# Nanobody variants against a Marinibacterium profundimaris thioesterase domain-containing protein

Target: MPISKLAPPWMDIAPIQLPGREGRRTEPPESSLESAARAAATAIAADAERPFALFGHSLGGRLAARVAQILGNDAALWPNDADGAAEAGPAPDHLFISATTPTYRAAPISHLDDAAFTEAVRARFTGTPTAIFDTPGVWDIYRPTLRADLGLLETAPDFTGALPCPVTLIGGRQDATAPAARLSDWGPHATAGSTTCLLDVDHFALRSHAQAYLDLIGEALGPAAARKQGS

Starting nanobody: QVQLVETGGGSVQAGDSLTLSCAASERISDFFSVGWYRQVPGKEREPVAALFVKVGETNYADSVEGRFTISRDNAKNTMYLRMSSLKPEDTAVYYCAALRLGFLLEAIEYWGQGTQVTVSS

This is the structural model for those sequences.
């Protein structure tokens, strides 16, 4: 069931696609987390209705955090500069960061040849669904995308500075890939306030447990706020 | 909840053609891949054909290459397996399947109920 059909009627879900993926697979992928975040922020600023929130999971969480900073710090990004004199743009009303940390701590593997990369991925991500590796053709086609995603994390500088809005940090109690205990690393950056919420999920449960994430988001935003969510 | 429903199975003679259909409850364009598998009693389910939706590539088992064609109709949310020059060895239960990928190795598999194809010599 698509996430948009699980959401309450007051919430619009607007997924953001990156170049080189899904319907944009013929475009070059972004080569850095910063350039991917700027592309996403530009798209959001062109389209977003206020109020809005951002949600990101795993790599998407690091990306969403940087997108929030860019949107809040760059008034020129917004095509309808309402006061014309503002130095900062409107921040998201809320940021949800799921299953990630501001600093990438794992040893880089995105540079390895295909065989060594495959072995490193299998060793690091032991909860990976077998369909990815065991179904003919899947891994060969998916591997470049995963390599690019890991490359974005591996080459990203440590997250610095303040997040411009309240933050909800979401962790999985069974998440061995991004342990929930590490969510506190966001604390120095969440200067507008943070809340940590735990779900009974592992790292790979976003789609299979989508209702639990939407319920958590809805509780944090509330129907009276009439907020919108982006990612 | 994704549902996949196969139709079009049946009994045919060697050399005949048959087209299987798989109707999906969601858009075919939303999956990473869609495909067909088959199973002979007492043996493991084996891949037959796959369509990697986003890149447009297809993959076929050696035993069916040149005889079988996977395709789709996005307007009908349906994928097809056109089987030509059928052999008795193609007798099996045929299953459609779909794979959805998320971020960083998140994946969900969906399977149909299966449809019998019998090819008489």
């Amino acid at each position: 069931m698509p996430i948009s059909k699980l959401a309450p009627p007051w919430m619009d879900i607007a997924p953001i696609q990156l170049p080189g993926r899904e319907g944009r697979r013929t475009e070059p992928p972004e080569s850095s987390l910063e350039s991917a975040a700027r592309a996403a922020a530009t798209a959001i600023a062109a389209d977003a209705e206020r109020p809005f929130a951002l949600f990101g999971h795993s790599l998407g969480g690091r990306l969403a955090a940087r997108v929030a900073q860019i949107l809040g710090n760059d008034a020129a990004l917004w095509p309808n500069d309402a006061d014309g004199a503002a130095e900062a743009g409107p921040a998201p009303d809320h940021l949800f960061i799921s299953a990630t940390t501001p600093t990438y701590r794992a040893a880089p593997i995105s540079h390895l040849d295909d065989a060594a990369f495959t072995e490193a991925v299998r060793a690091r991500f032991t909860g990976t669904p077998t369909a990815i590796f065991d179904t003919p053709g899947v891994w060969d086609i998916y591997r470049p995308t995963l390599r690019a995603d890991l490359g974005l994390l591996e080459t990203a500088p440590d997250f610095t500075g303040a997040l411009p809005c309240p933050v909800t940090l979401i962790g999985g109690r069974q998440d061995a890939t991004a342990p929930a205990a590490r969510l506190s690393d966001w604390g120095p950056h969440a200067t507008a306030g943070s809340t940590t919420c735990l779900l009974d999920v592992d790292h790979f449960a976003l789609r299979s447990h989508a209702q639990a994430y939407l319920d958590l988001i809805g509780e944090a935003l509330g129907p009276a706020a009439a907020r919108k969510q982006g990612s | 909840q994704v549902q996949l429903v196969e139709t079009g199975g049946g009994s045919v003679q060697a050399g005949d053609s048959l087209t299987l259909s798989c109707a999906a409850s969601e858009r075919i364009s939303d999956f990473f891949s869609v495909g067909w598998y088959r199973q002979v009693p007492g043996k493991e389910r084996e891949p037959v054909a796959a369509l990697f939706v986003k890149v447009g590539e297809t993959n076929y088992a050696d035993s069916v290459e040149g005889r079988f064609t996977i395709s789709r109709d996005n307007a009908k949310n349906t994928m097809y397996l056109r089987m030509s020059s059928l052999k008795p060895e193609d007798t099996a239960v045929y299953y459609c399947a779909a794979l959805r990928l998320g971020f960083l190795l998140e994946a969900i598999e969906y399977w149909g109920q299966g449809t019998q194809v019998t090819v008489s010599s």

The site combined a largely hydrophobic patch (target I132, V138, I141, Y142, L146 and F204) with charged R207 and D149. The nanobody engaged it mainly through CDR3, with support from CDR1 and CDR2.

All structures and outcomes here were computed rather than measured. Numbering is sequential along each chain, not an antibody scheme. Mutations were all in the nanobody, and each variant was built on and compared with the incumbent, the best design so far.

## F32G and R100W

For F32G with R100W, the predicted consequence for complex formation was a loss. CDR1's F32 had covered target V138, I141 and Y142, while CDR3's R100 had faced the like-charged target R207. No reliable pose emerged, so any benefit of removing that repulsion could not be seen.

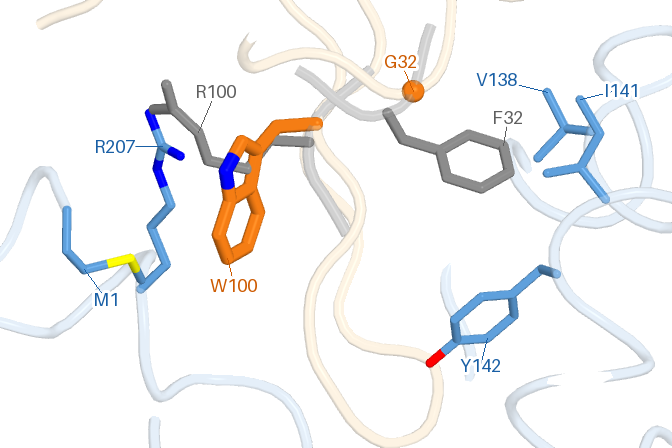
F32G and R100W with target V138, I141, Y142 and R207 (old side chains gray, new orange, target blue). In every panel, a dashed line is a polar contact in that particular model; some don't hold up in repeat predictions, and the text doesn't count them.

## L104M and I108V

After L104M and I108V in CDR3, predicted affinity was higher, making this the incumbent. L104 had only grazed the target. M104 nestled against target S58, L59, F125, L146, L150 and L153, and its backbone hydrogen-bonded to Y142. Flexible methionine plausibly fitted this pocket better than branched leucine, though the mutations were not separated. V108 still touched target R207 and S208.

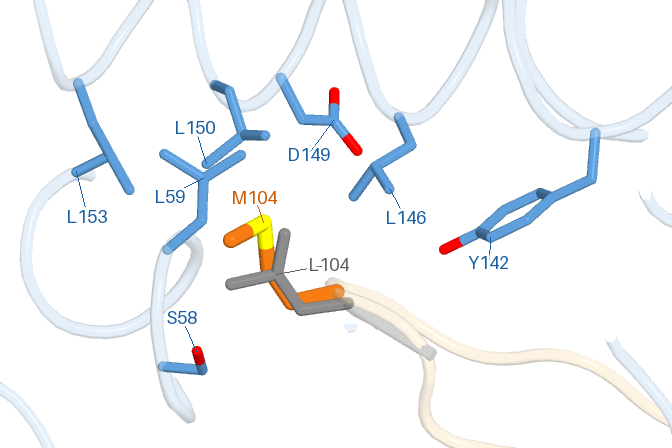
L104M with target S58, L59, Y142, L146, L150 and L153.

## V53T and L105G

Relative to the incumbent, V53T with L105G seemed in the model to strongly disfavor complex formation. CDR2's V53 had made no lasting contact, whereas L105 had lain among target V121, F125, T128, I132, Y142, L146 and F204. The variant could not be placed confidently, most likely because glycine emptied that hydrophobic space.

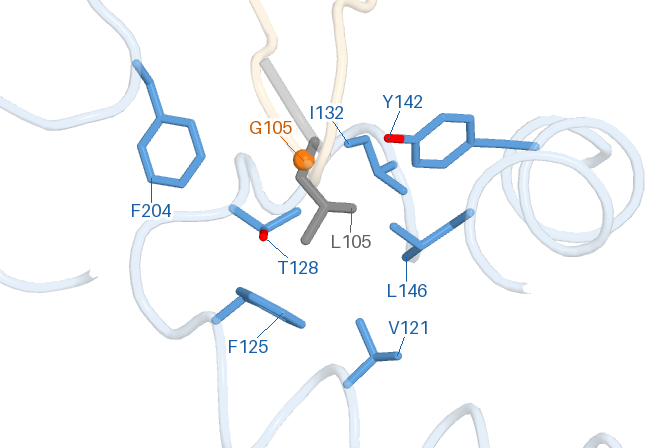
L105G with target F125, I132, Y142, L146 and F204.

## G102I and F103Y

G102I with F103Y brought a predicted loss in binding. G102 had brushed target R21, Y142 and R207, and F103 had rested on L18, R21, L59 and G60. Added bulk may have crowded CDR3, but there was no dependable pose to confirm this.

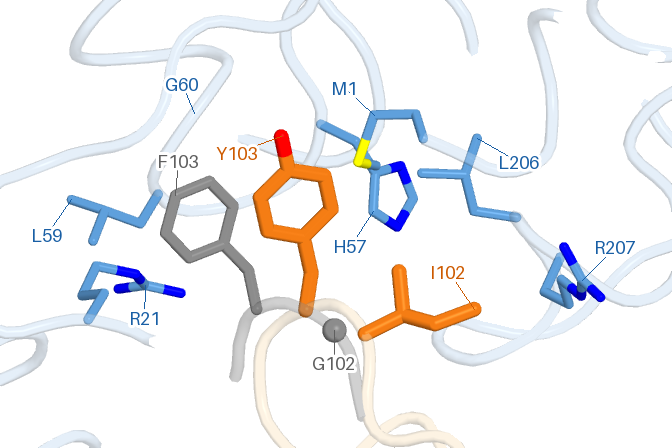
G102I and F103Y with target R21, L59, G60 and R207.

## R100D and F103S

After R100D and F103S, predicted affinity was much higher, and the variant became the incumbent. D100 replaced repulsion with a salt bridge to target R207. S103 gave up phenylalanine's packing for a hydrogen bond to target D149, and the G102 backbone gained one to Y142. Outside CDR3, E26 and K54 formed salt bridges with target K5 and E22. Better polar matching apparently outweighed the lost packing, though neither mutation could be credited alone.

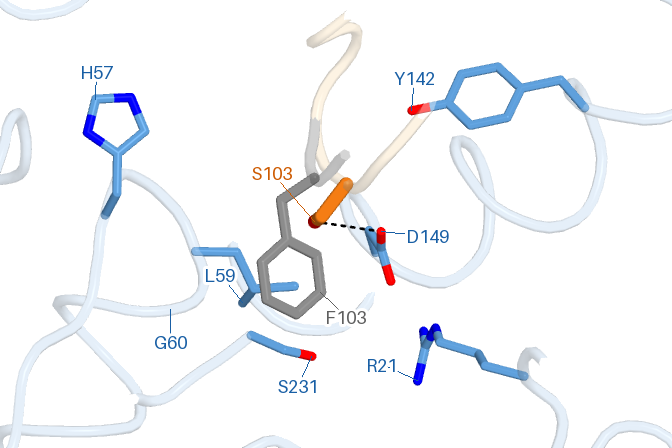
F103S with target R21, L59, G60 and D149.

## M104L and V108I

Against the incumbent, M104L with V108I was predicted to disfavor complex formation. L104 kept target L59 and L150 and picked up D149, but lost S58 and L153. I108 touched the same residues as valine, so poorer pocket filling at 104 seemed the likelier cause.

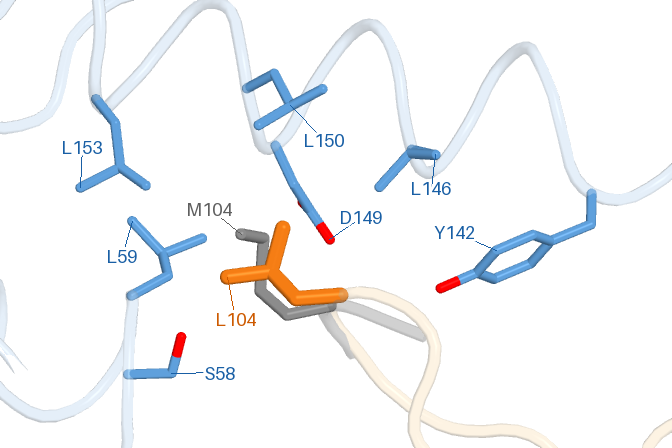
M104L with target S58, L59, D149, L150 and L153.

## M104T and L105Y

For M104T with L105Y, the modelled effect on binding was a large loss. Both original side chains had occupied hydrophobic sites, and no trustworthy pose remained. Threonine was perhaps too short and polar, or tyrosine too large for the space between target Y142, L146 and F204.

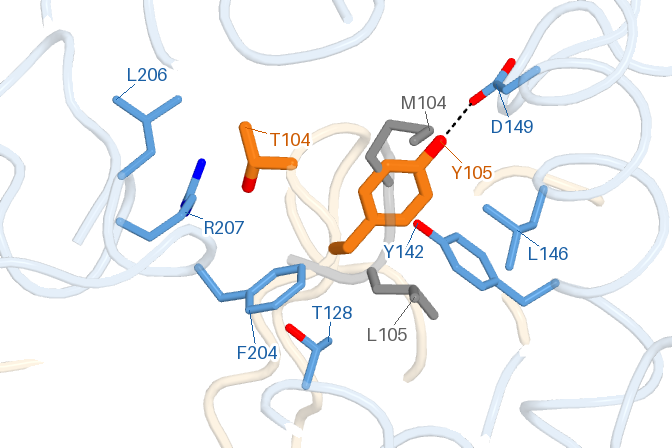
M104T and L105Y with target Y142, L146, D149 and F204.

## G102A and Y110L

After G102A and Y110L, predicted affinity was lower. A102 kept the backbone hydrogen bond to target Y142 and touched R207, but the neighboring S103 lost its bond to D149. At the end of CDR3, leucine could not replace Y110's hydrogen bond to the target M1 backbone. Either mutation could have been responsible.

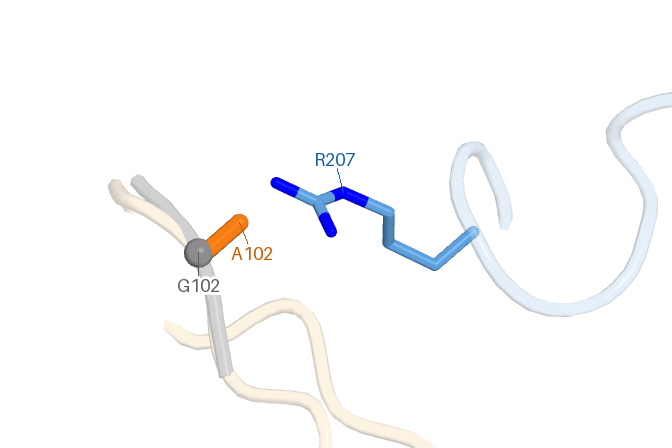
G102A with target R207.

## D100R and M104L

Compared with the incumbent, D100R with M104L was predicted to strongly disfavor complex formation. The salt bridge to target R207 reverted to a like-charge pairing, and L104 again lost target S58 and L153. The drop exceeded that for M104L with V108I, suggesting an extra cost from arginine.

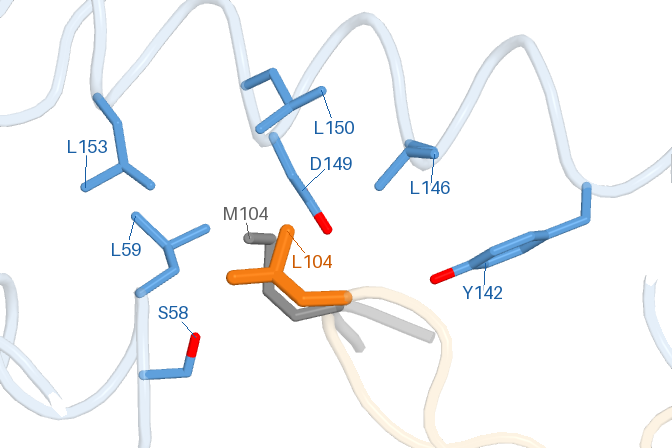
M104L with target S58, L59, L150 and L153.

## F52V and E106V

F52V with E106V gave a predicted gain in binding and became the incumbent. In CDR2, V52 retained target V138 and I141 but not G137. V106 gave up glutamate's hydrogen bond to target H57 while staying against F204, L206 and R207, and A107 gained a backbone-to-backbone hydrogen bond with F204. A compact nonpolar residue at 106 may have let CDR3 settle closer.

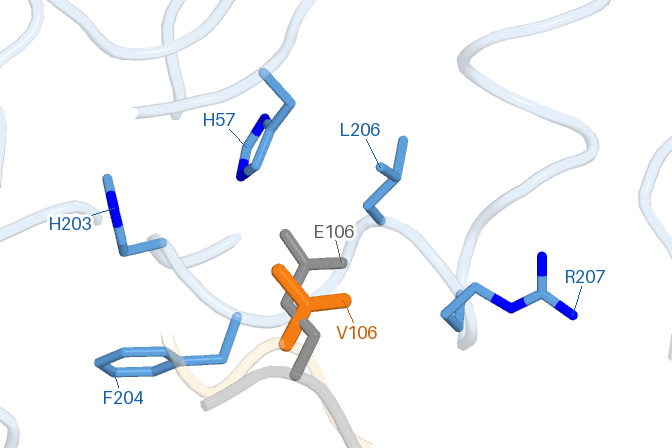
E106V with target H57, F204, L206 and R207.

## D100G and M104L

After D100G and M104L, predicted affinity was much lower. G100 no longer held target R207. L104 lost target S58, L59 and the backbone hydrogen bond to Y142, and V106 slipped off L206. Glycine may also have loosened the loop.

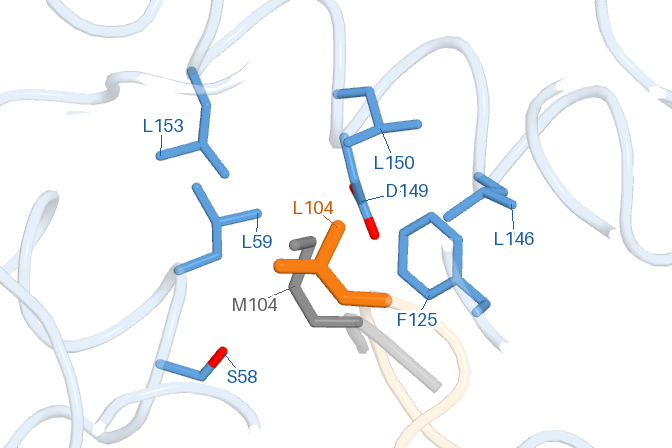
M104L with target S58, L59, L150 and L153.

## D100R and S103Y

Relative to the incumbent, D100R with S103Y appeared in the model to disfavor complex formation heavily. R100 made no stable contact, so the salt bridge to target R207 was gone. Y103 merely skimmed target H57, S58, Y142 and D149, without serine's hydrogen bond. M104 also lost its bond to target Y142, suggesting a displaced loop.

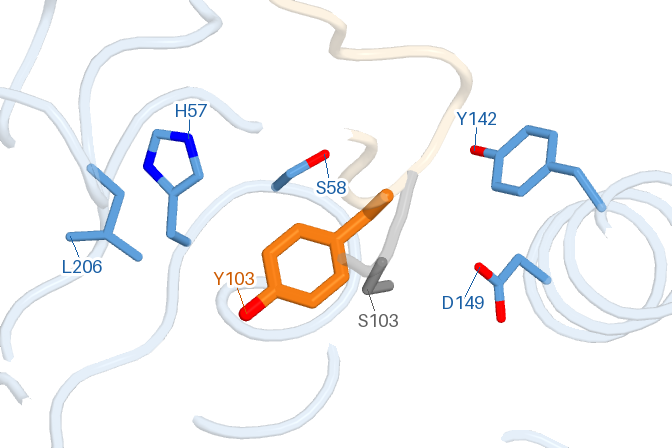
S103Y with target H57, S58, Y142 and D149.

## A107N and E109L

For A107N with E109L in CDR3, the predicted result was a gain in binding, making this the incumbent. N107 kept target P129 and the backbone bond to F204, and also reached I132. L109 stayed on target P129 but left A131. Removing a charge beside this nonpolar surface may have helped; the small contact changes did not settle it.

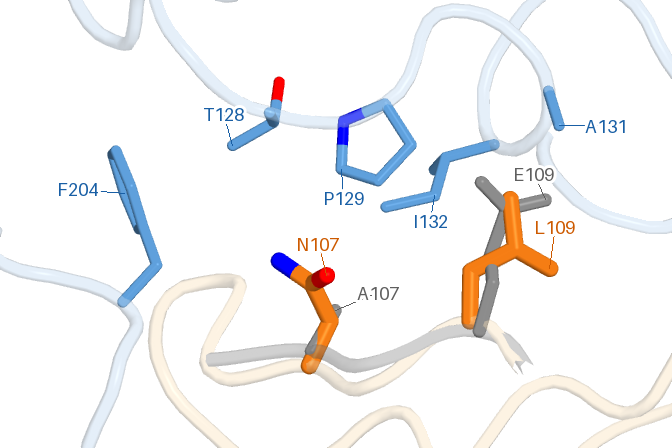
A107N and E109L with target P129, A131, I132 and F204.

## D30N and N59I

After D30N and N59I, predicted affinity was lower. CDR1's D30 had only marginal contact with target P2, and N30 had no steady partner. In CDR2, N59 had lain on target P136, whereas I59 met G137. L105 lost target I132 and L109 lost P129, hinting that peripheral changes had shifted CDR3.

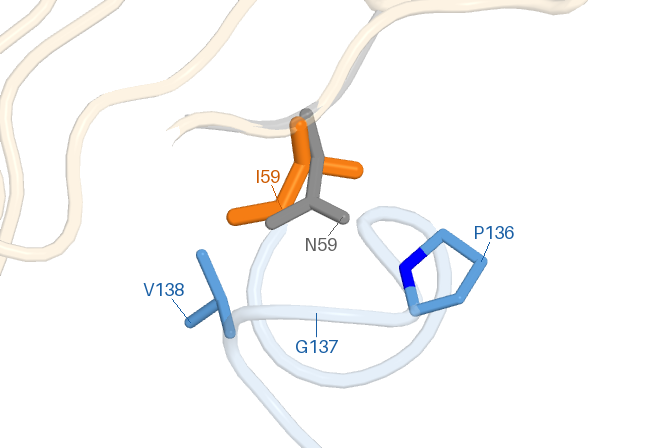
N59I with target P136, G137 and V138.

## D100N and L101I

D100N with L101I seemed to leave predicted complex formation about unchanged, and the incumbent stayed. I101 covered target I132 and Y142 as leucine had. N100 scarcely reached target R207, and M104 lost its bond to Y142 but gained contact with D149. The salt bridge therefore looked dispensable here, unless other changes compensated.

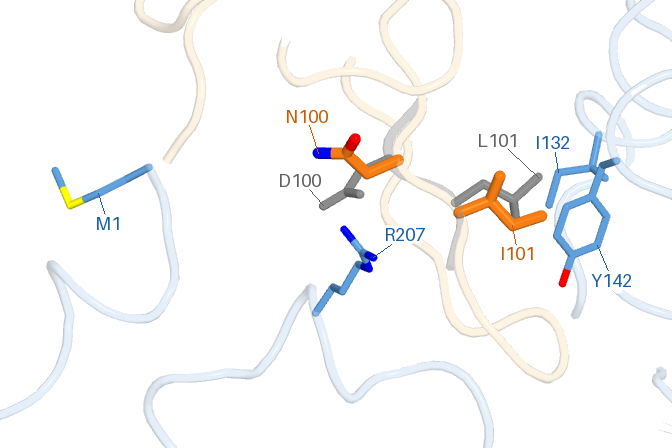
D100N and L101I with target I132, Y142 and R207.

## The final design

The best design carried F52V, R100D, F103S, L104M, E106V, A107N, I108V and E109L. Its interface was modelled confidently, with predicted binding far better than at the start.

Final nanobody: QVQLVETGGGSVQAGDSLTLSCAASERISDFFSVGWYRQVPGKEREPVAALVVKVGETNYADSVEGRFTISRDNAKNTMYLRMSSLKPEDTAVYYCAALDLGSMLVNVLYWGQGTQVTVSS

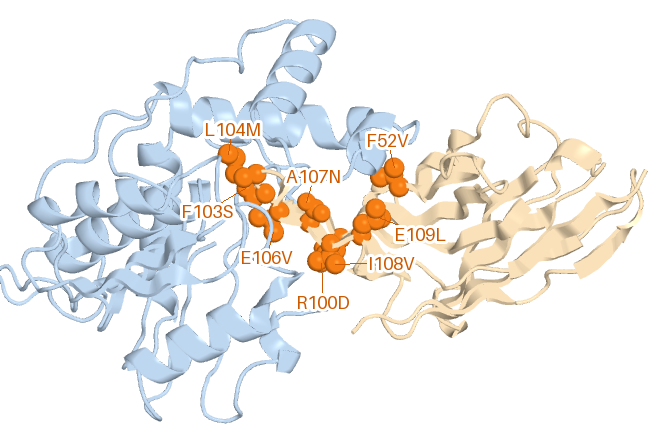
The final complex, with the target pale blue, the nanobody pale orange and mutated side chains as orange spheres.

## What the target wants

The predictions favored a hydrophobic CDR3 core: methionine at 104 against target L59, L150 and L153, leucine at 105 among F125, I132, Y142, L146 and F204, and leucine or isoleucine at 101. Backbone hydrogen bonds to target Y142 and F204 secured the loop, while nanobody F32 and V52 covered target V138 and I141.

Around that core, the favored designs had aspartate or asparagine at 100 near target R207, glycine at 102, serine at 103 facing target D149, valine at 106 and 108, and uncharged N107 and L109 by target P129.

The predictions argued against arginine or glycine at 100, aromatics at 103, leucine or threonine at 104, and glycine or tyrosine at 105. Because mutations came in pairs, each single-position preference remained an inference.